The starting design is an antibody Fv directed at the RNA-binding protein Hfq from Athalassotoga saccharophila.

Target sequence: MSVQDGMLGILKDKKIEVRVYLVNGVHVDGIVKAFDQYVVFVDDGKQQSIIYKHAISTITPSLMLSLSPDMDKS

Starting design: VH: QVQLQQSGAEVMKPGASVKISCKGTGYIFENYYMEWVKQRPGHGLERIGEIQIYDDKINYNEKFRGKATFTADKSSKTAYMQLSSLTSEDSAVYYCARSGKFLPYLGYWGQGTSVTVSS VL: DVLMTQTPLSLPVSLGDQASISCRSSQSVVDEYGDTYLEWYLQKPGQSPKLLIYKASNRFSGVPDRFSGSGSGTDFTLKISRVEAEDLGVYYCFQSFKYPYTFGGGTKLEIK

In silico complex, binder last:
Amino acid sequence: MSVQDGMLGILKDKKIEVRVYLVNGVHVDGIVKAFDQYVVFVDDGKQQSIIYKHAISTITPSLMLSLSPDMDKS
Amino acid sequence: QVQLQQSGAEVMKPGASVKISCKGTGYIFENYYMEWVKQRPGHGLERIGEIQIYDDKINYNEKFRGKATFTADKSSKTAYMQLSSLTSEDSAVYYCARSGKFLPYLGYWGQGTSVTVSS
Amino acid sequence: DVLMTQTPLSLPVSLGDQASISCRSSQSVVDEYGDTYLEWYLQKPGQSPKLLIYKASNRFSGVPDRFSGSGSGTDFTLKISRVEAEDLGVYYCFQSFKYPYTFGGGTKLEIK
């Protein structure tokens, strides 16, 4: 499956703070609450943002991620 | 619901060391930083520094380097600050507060731990 | 270090008045993206500090809309449109732009 959706899944499940850079030069900070094929839903505790994926340039996690599924099992 | 629970008040002799704990619940502890703040009467609030829980990276205000030592235990969800070589100037209320890398504001605070240094 | 200067040190008001508290930083606290790393905290008597405003003007969750922050660069203002008894305490500005992060000296809001 896509690396983008794999990463978004990890960010959502682990509630990792992210910075989402938009192609128009602004950014949105917060927790990924949900996503689907078209959008990413980010909440910073005050404002909720629905961000269309086509408007995203970069998503920077606040800490290092592992893409290994075995590391998410407990 | 995010909660930071600090250890109780301490009465200490000059020259001793004290270790204050701060337990974080209601969030994923290692995803955030823990800040420490000093409040001495007449001096307001003074930031001591932070520990980045995930990788144990520490940023001290240089004024407190050698005075304060931060540690954290991910398994018990607890951050610690040790104050060494106590003097009367260390008598204060000490707070922990949670911050983040991208949202660095201090949104959640512990209840404070009073440290009194007396002979 | 970035020096944060608050005025006044004490602000006596009547209930229902507008209150205005100033904070000046010794250098800019704005990054290359235009984000302002300026916060306001309230410490009520006998309580921990609580966040009111972040990024100079954004109200934190649960903060009444009678609180507003403004300013940019080095000059910042916190306004309370109608002071209530629960608003009394000490107000601190804080910069989280450049290490070491620093608080202002505080402004005590007193009723009367």
């Amino acid at each position: 499956m896509s690396v983008q959706d794999g990463m978004l899944g990890i960010l959502k499940d682990k509630k990792i703070e992210v910075r989402v850079y938009l192609v128009n030069g602004v950014h949105v900070d917060g927790i990924v609450k949900a996503f689907d094929q078209y959008v990413v839903f980010v909440d910073d505790g005050k404002q909720q943002s629905i961000i269309y994926k086509h408007a995203i340039s970069t998503i920077t996690p606040s800490l290092m991620l592992s893409l290994s599924p075995d590391m998410d099992k407990s | 619901q995010v909660q930071l629970q600090q250890s109780g008040a301490e009465v200490m002799k000059p020259g001793a060391s004290v270790k204050i704990s701060c337990k974080g619940t209601g969030y994923i502890f290692e995803n955030y930083y823990m800040e420490w703040v000093k409040q001495r009467p007449g001096h307001g609030l003074e930031r001591i520094g932070e520990i980045q829980i995930y990788d144990d990276k520490i940023n001290y205000n240089e004024k407190f380097r050698g005075k304060a030592t931060f540690t954290a235990d991910k398994s018990s969800k607890t951050a610690y600050m040790q104050l060494s070589s106590l003097t009367s100037e260390d008598s204060a209320v000490y707070y922990c507060a949670r911050s983040g890398k991208f949202l660095p504001y201090l949104g959640y605070w512990g209840q404070g731990t009073s440290v009194t240094v007396s002979s | 270090d970035v020096l944060m200067t608050q005025t006044p040190l004490s602000l006596p008001v009547s209930l229902g008045d507008q209150a205005s508290i100033s904070c000046r930083s010794s250098q800019s606290v704005v990054d290359e993206y235009g984000d302002t790393y300026l916060e306001w905290y309230l410490q009520k008597p006998g309580q921990s500090p609580k966040l009111l405003i972040y990024k100079a003007s954004n109200r934190f969750s649960g903060v009444p809309d009678r609180f507003s922050g403004s300013g940019s660069g080095t000059d910042f203002t916190l306004k309370i449109s109608r002071v209530e008894a629960e608003d009394l305490g000490v107000y601190y500005c804080f910069q989280s732009f450049k290490y070491p992060y620093t608080f202002g000296g505080g402004t005590k809001l007193e009723i009367k």

All structures and binding outcomes described here are computational predictions, not measurements. Residues are numbered sequentially along each chain, not by an antibody scheme.

The Fv sits across the target's strands and adjoining loops. In CDR-H3, heavy-chain F102 lies against target E17, V18, R19, D29 and T60 through S62. Heavy-chain I28, N31 and Y54 cover the region around target K14, K15 and L63. Light-chain Y33 and D35 meet target H27, and light-chain K55 forms a salt bridge with target D29. Each variant is compared with the parent sequence, meaning the best design so far.

## Variant 1

Heavy-chain F102 spans the target's strands, and light-chain Y33 rests on target Y21 and H27. Does heavy-chain F102→Q + light-chain Y33→S strengthen the predicted hold on the target?

Result: No, predicted binding gets far weaker, and the parent sequence stays. The variant cannot be placed reliably on the target. Replacing both aromatic rings with polar groups probably removes important packing, though their effects cannot be separated.

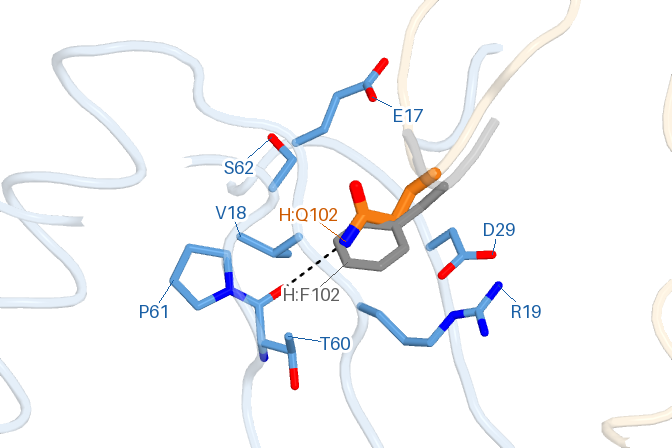
Heavy-chain F102→Q, with the old side chain gray, the new one orange, and target residues, including E17, R19 and P61, blue. In every panel, a dashed line is a polar contact in that particular model; a bond that most other predictions lack is treated as absent in the text.

## Variant 2

Heavy-chain I28 touches target K14 and K15. Heavy-chain L103 lies against target E17, D29 and D44, its backbone hydrogen-bonding to E17. Is the design predicted to bind worse after heavy-chain I28→V + L103→Q?

Result: No, it is predicted to bind better, and it becomes the parent sequence. The valine still touches target K15, while the glutamine contacts and hydrogen-bonds to target E17. A neutral amide plausibly suits this acidic patch better than leucine does.

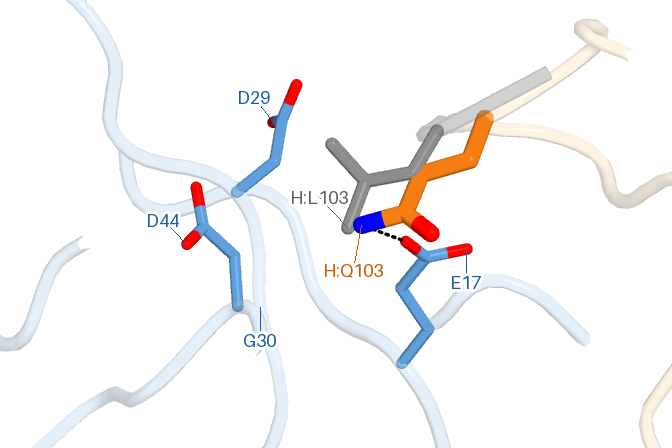
Heavy-chain L103→Q beside target E17, D29 and D44.

## Variant 3

Heavy-chain N31 hydrogen-bonds to the backbone of target K14 and K15 and touches target L63. Light-chain Y54 grazes target K46. Does heavy-chain N31→R + light-chain Y54→T help, hurt or make no difference?

Result: It hurts predicted binding greatly and is dropped. The arginine keeps asparagine's contacts, but the threonine has no steady partner. Heavy-chain V28 and Q103 lose their packing against target K15 and E17, respectively. The interface may shift, although these changes do not fully explain so large a loss.

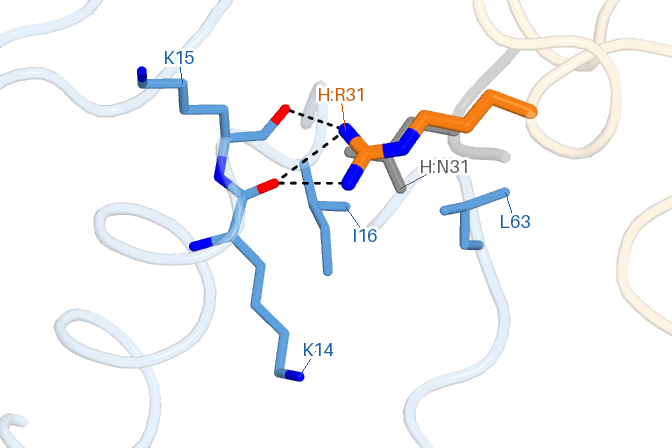
Heavy-chain N31→R near target K14, K15 and L63.

## Variant 4

In the parent sequence, neither heavy-chain Y33 nor Y105 touches the target steadily. Is the heavy-chain Y33→N + Y105→R variant modelled as worse at binding?

Result: No, its modelled binding is roughly equivalent, and the parent sequence stays. Neither new side chain finds a steady partner, which probably explains why such different chemistry is tolerated.

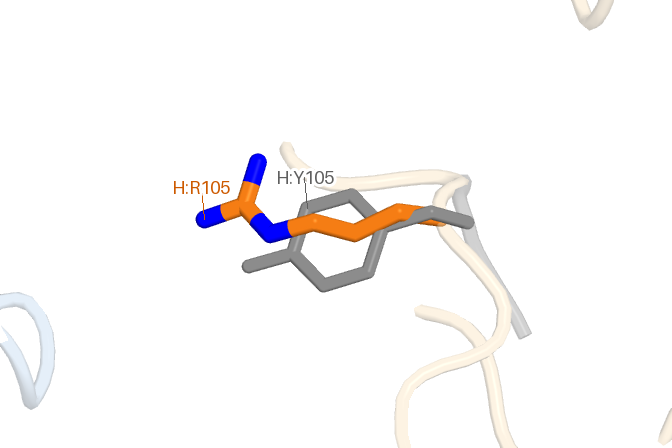
Heavy-chain Y105→R, with no target residue near enough to show.

## Variant 5

Heavy-chain Y32 brushes target I31, while heavy-chain F102 covers the surface around target V18 and P61. Is heavy-chain Y32→F + F102→G expected to increase affinity?

Result: No, a large decrease is expected, and neither substitution is kept. No dependable binding arrangement emerges. The first substitution removes only a hydroxyl, whereas glycine removes a whole side chain and can loosen the loop, making it the likelier cause.

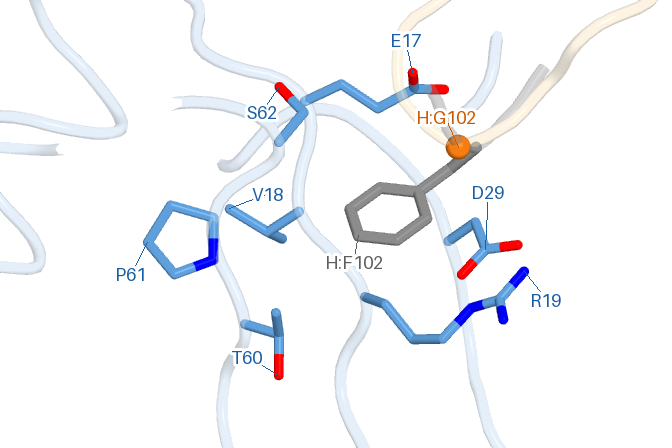
Heavy-chain F102→G overlaid on the parent's pose, near target E17, V18, R19 and P61.

## Variant 6

Light-chain Y33 rests on target Y21 and H27, and light-chain D35 hydrogen-bonds to that histidine. Does light-chain Y33→F + D35→R strengthen the modelled grip?

Result: No, modelled binding gets much weaker, and the parent sequence stays. The arginine forms a salt bridge with target D29 but approaches the positive target R19. The phenylalanine makes no steady contact, and heavy-chain Q103 loses its hydrogen bond to target E17. Repulsion and lost contacts appear to outweigh the new bridge.

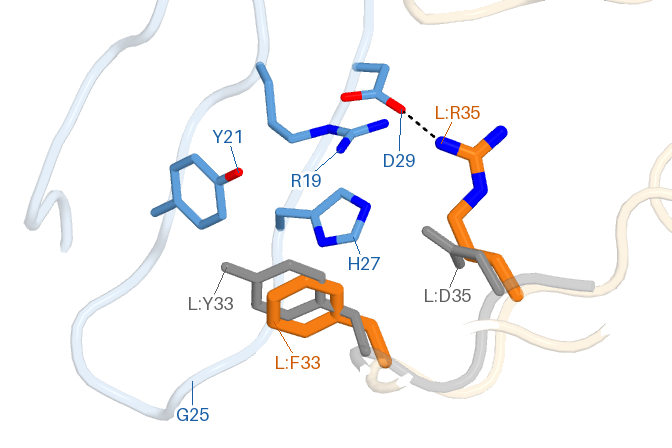
Light-chain Y33→F + D35→R near target R19, Y21, H27 and D29.

## Variant 7

Heavy-chain G100 has no steady target contact, and light-chain R59 only grazes target K46. Is the design a worse binder after heavy-chain G100→S + light-chain R59→T?

Result: No, it is predicted to bind better, and it becomes the parent sequence. The serine hydrogen-bonds to target E17, while heavy-chain Q103 gives up its own bond there. The threonine's backbone bonds to target K46. Serine's small hydroxyl plausibly reaches the glutamate without crowding CDR-H3.

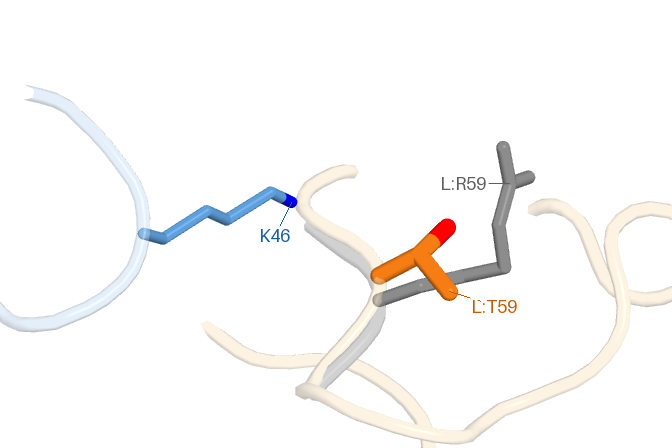
Light-chain R59→T beside target K46.

## Variant 8

Heavy-chain Y32 lightly touches target I31. Heavy-chain F102 packs broadly across the strands, its backbone bonding to target E17. Is heavy-chain Y32→A + F102→R helpful, harmful or neutral?

Result: It is very harmful to predicted binding and is discarded. The alanine has no steady contact. The arginine keeps the backbone bond but packs only against target E17 and R19. Heavy-chain Q103 trades its packing against target E17 for a bond to the backbone of target D44. Reduced coverage and repulsion from target R19 are likely causes.

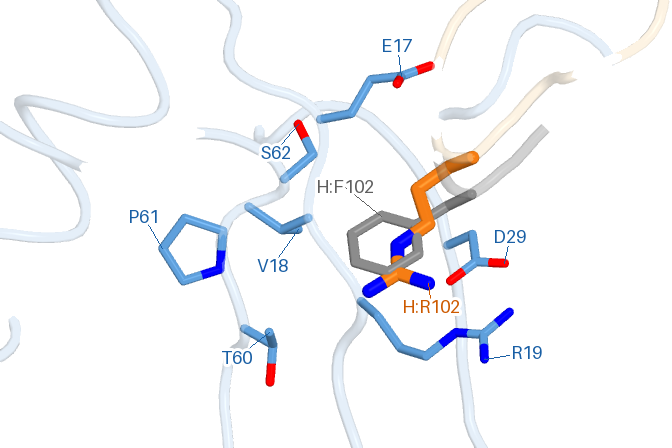
Heavy-chain F102→R among target E17, R19, D29 and P61.

## Variant 9

Heavy-chain V28 touches target K15, and the backbone of light-chain T59 bonds to target K46. Is heavy-chain V28→I + light-chain T59→R, which restores the starting residues, expected to raise affinity?

Result: No, little change is expected, and the parent sequence stays. Both contacts persist, although heavy-chain F102 loses touch with target D29. This variant differs from the start only by heavy-chain G100→S + L103→Q, suggesting that this pair accounts for most of the earlier gains.

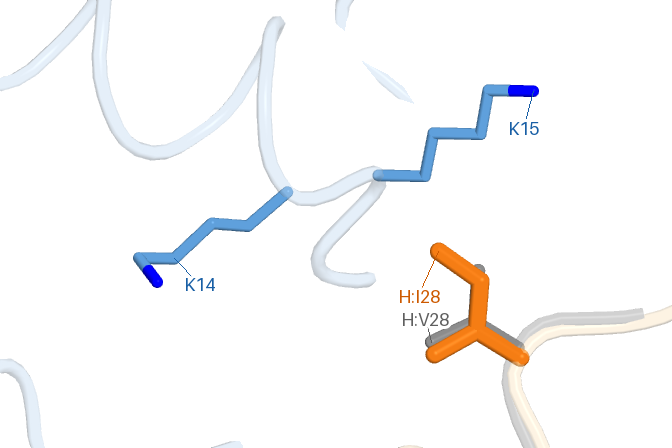
Heavy-chain V28→I near target K14 and K15.

## Variant 10

Heavy-chain F102 reaches from target E17 to T60 and P61, and light-chain Y33 lies on target Y21 and H27. Does heavy-chain F102→I + light-chain Y33→F strengthen computed binding?

Result: No, computed binding gets weaker, and the pair is not kept. Light-chain F33 retains the tyrosine's contacts, but the isoleucine loses target T60, P61 and the backbone bond to E17. Heavy-chain Y32 now packs against target E17, while heavy-chain Q103 no longer does. Isoleucine, though hydrophobic, seems unable to cover the surface as a flat ring does.

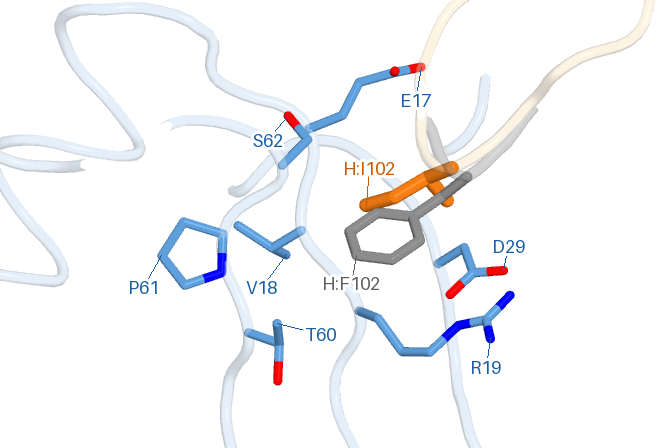
Heavy-chain F102→I near target E17, R19, T60 and P61.

## Variant 11

Heavy-chain Y54 leans on target L63, and heavy-chain S100 hydrogen-bonds to target E17. Does heavy-chain Y54→M + S100→T make a worse binder than the parent sequence?

Result: Yes, it is predicted to bind worse, so the parent sequence stays. Both contacts survive, and the threonine also presses against target E17. However, heavy-chain F102 loses its backbone bond to target E17 and its contact with target D29. Threonine's extra methyl may displace the loop, though losing the tyrosine ring could also matter.

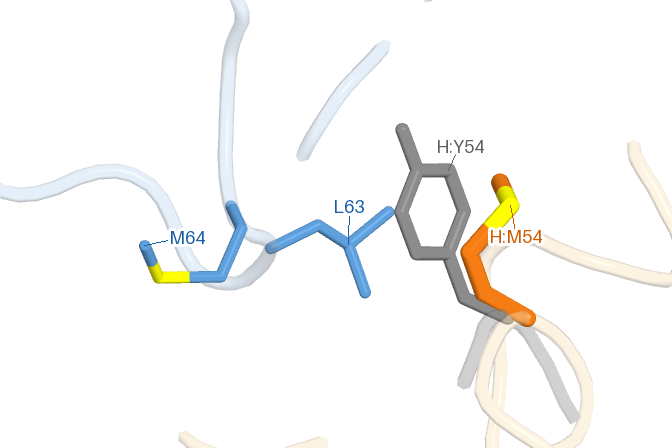
Heavy-chain Y54→M beside target L63 and M64.

## Variant 12

Light-chain D35 now forms a salt bridge with target R19 as well as bonding to target H27. Light-chain Y54 skims target K46. How does light-chain D35→P + Y54→F rate: helpful, harmful or neutral?

Result: It harms predicted binding and is dropped. Neither new residue contacts the target steadily, and light-chain Y33 loses target Y21 and H27. Proline removes the carboxylate and may reshape CDR-L1, which would explain the loss of neighbouring contacts.

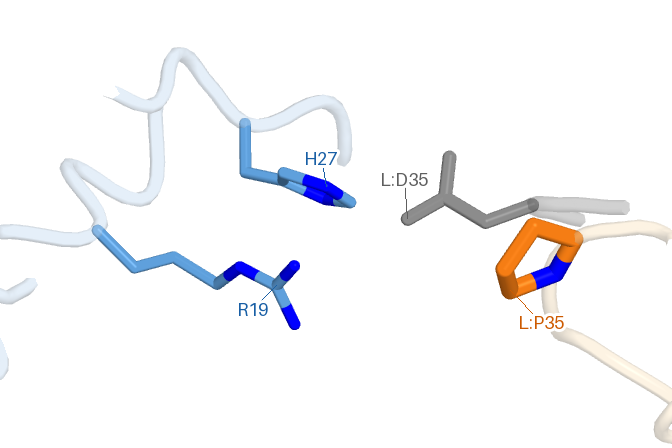
Light-chain D35→P near target R19 and H27.

## Variant 13

Heavy-chain Q103 rests against target E17, and light-chain D35 pairs with target R19 and H27. Is the heavy-chain Q103→E + light-chain D35→N variant worse at binding?

Result: Yes, it is predicted to be far worse, and the parent sequence stays. Its placement is too uncertain to assign contacts. Charge offers a likely explanation: glutamate brings a negative charge toward target E17, while asparagine removes the one that pairs with target R19.

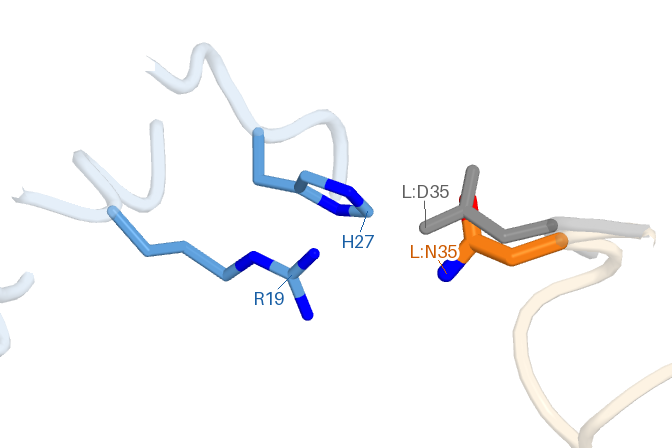
Light-chain D35→N overlaid on the parent's pose, beside target R19 and H27.

## Variant 14

Heavy-chain Y54 contacts target L63, and heavy-chain S100 bonds to target E17. Is heavy-chain Y54→R + S100→V expected to increase affinity?

Result: No, a large decrease is expected, and neither substitution is kept. The arginine still touches target L63, and the valine meets target E17 without a hydrogen bond. Heavy-chain F102 loses both its bond and its packing there, while heavy-chain Y32 gains contact. Heavy-chain V28 loses target K15. A nonpolar group beside glutamate and a charge beside leucine may both be costly.

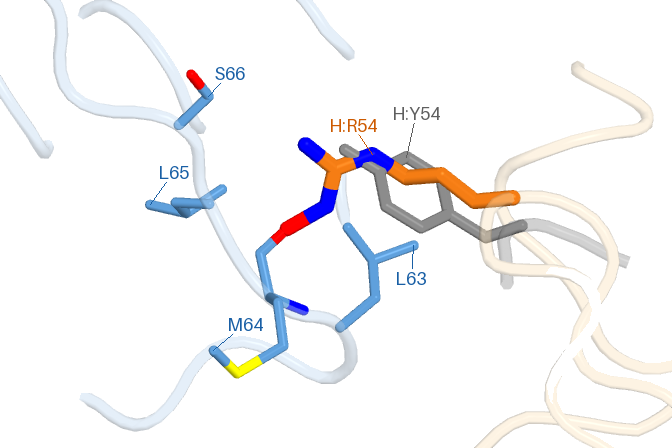
Heavy-chain Y54→R alongside target L63 through S66.

## Variant 15

Heavy-chain N31 bonds to the backbone of target K14 and K15, and heavy-chain S100 to target E17. Does heavy-chain N31→W + S100→H strengthen the predicted hold?

Result: No, predicted binding gets far weaker, and the parent sequence stays. The tryptophan lies against target K15, I16 and L63 without asparagine's hydrogen bonds, and the histidine only brushes target E17 and S62. Heavy-chain F102 switches its backbone bond from target E17 to R19 and loses D29. Heavy-chain V28 loses target K15, although heavy-chain Q103 regains a bond to target E17. The bulky rings probably disrupt a fit built on small polar groups.

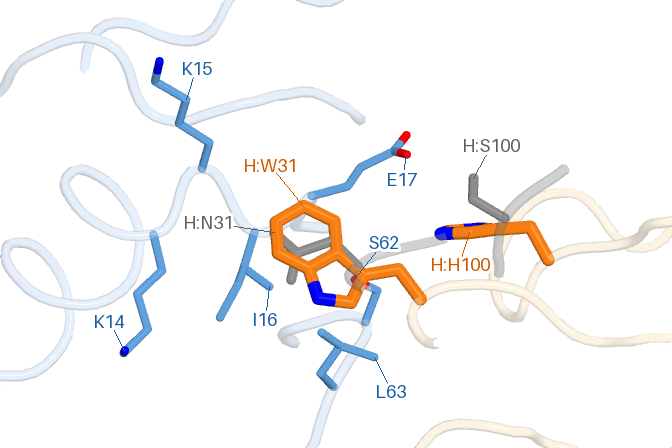
Heavy-chain N31→W + S100→H near target K14, K15, E17 and L63.

## What the target wants

The best design is variant 7, carrying heavy-chain I28→V + G100→S + L103→Q and light-chain R59→T. It is predicted to bind far better than the start, with moderate confidence in the modelled interface.

Final design: VH: QVQLQQSGAEVMKPGASVKISCKGTGYVFENYYMEWVKQRPGHGLERIGEIQIYDDKINYNEKFRGKATFTADKSSKTAYMQLSSLTSEDSAVYYCARSSKFQPYLGYWGQGTSVTVSS VL: DVLMTQTPLSLPVSLGDQASISCRSSQSVVDEYGDTYLEWYLQKPGQSPKLLIYKASNTFSGVPDRFSGSGSGTDFTLKISRVEAEDLGVYYCFQSFKYPYTFGGGTKLEIK

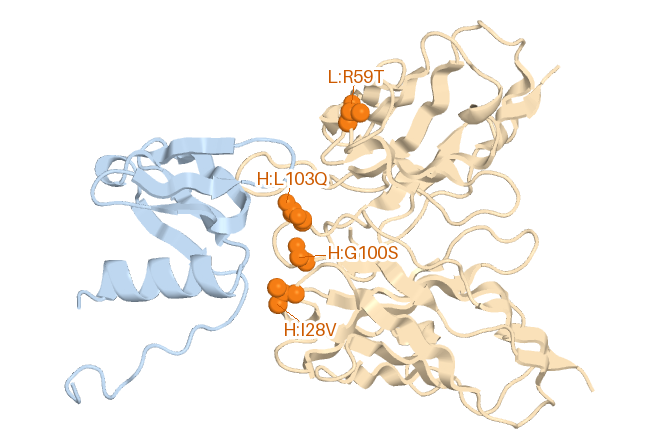
The final complex, with the target pale blue, the binder pale orange, and side chains that differ from the start as orange spheres.

Because substitutions come in pairs, preferences at single positions are inferences. The predictions favor phenylalanine at heavy-chain 102, spread across the target's strands: every variant replacing it fares worse, with the isoleucine variant losing least. Around target E17, they favor a small hydrogen-bonding serine at heavy-chain 100 and a neutral glutamine at heavy-chain 103.

On one flank, they favor keeping heavy-chain N31 for its bonds to the target backbone and heavy-chain Y54 against target L63. On the other, they favor an aromatic ring at light-chain 33 beside target Y21 and H27, and aspartate at light-chain 35 facing target R19. The salt bridge from light-chain K55 to target D29 persists but is untested. Heavy-chain 28, 33 and 105 and light-chain 59 appear tolerant of the substitutions tried.

The predictions argue against branched or bulky residues at heavy-chain 100, large residues at heavy-chain 31, negative charge beside target E17, and positive charge beside target R19.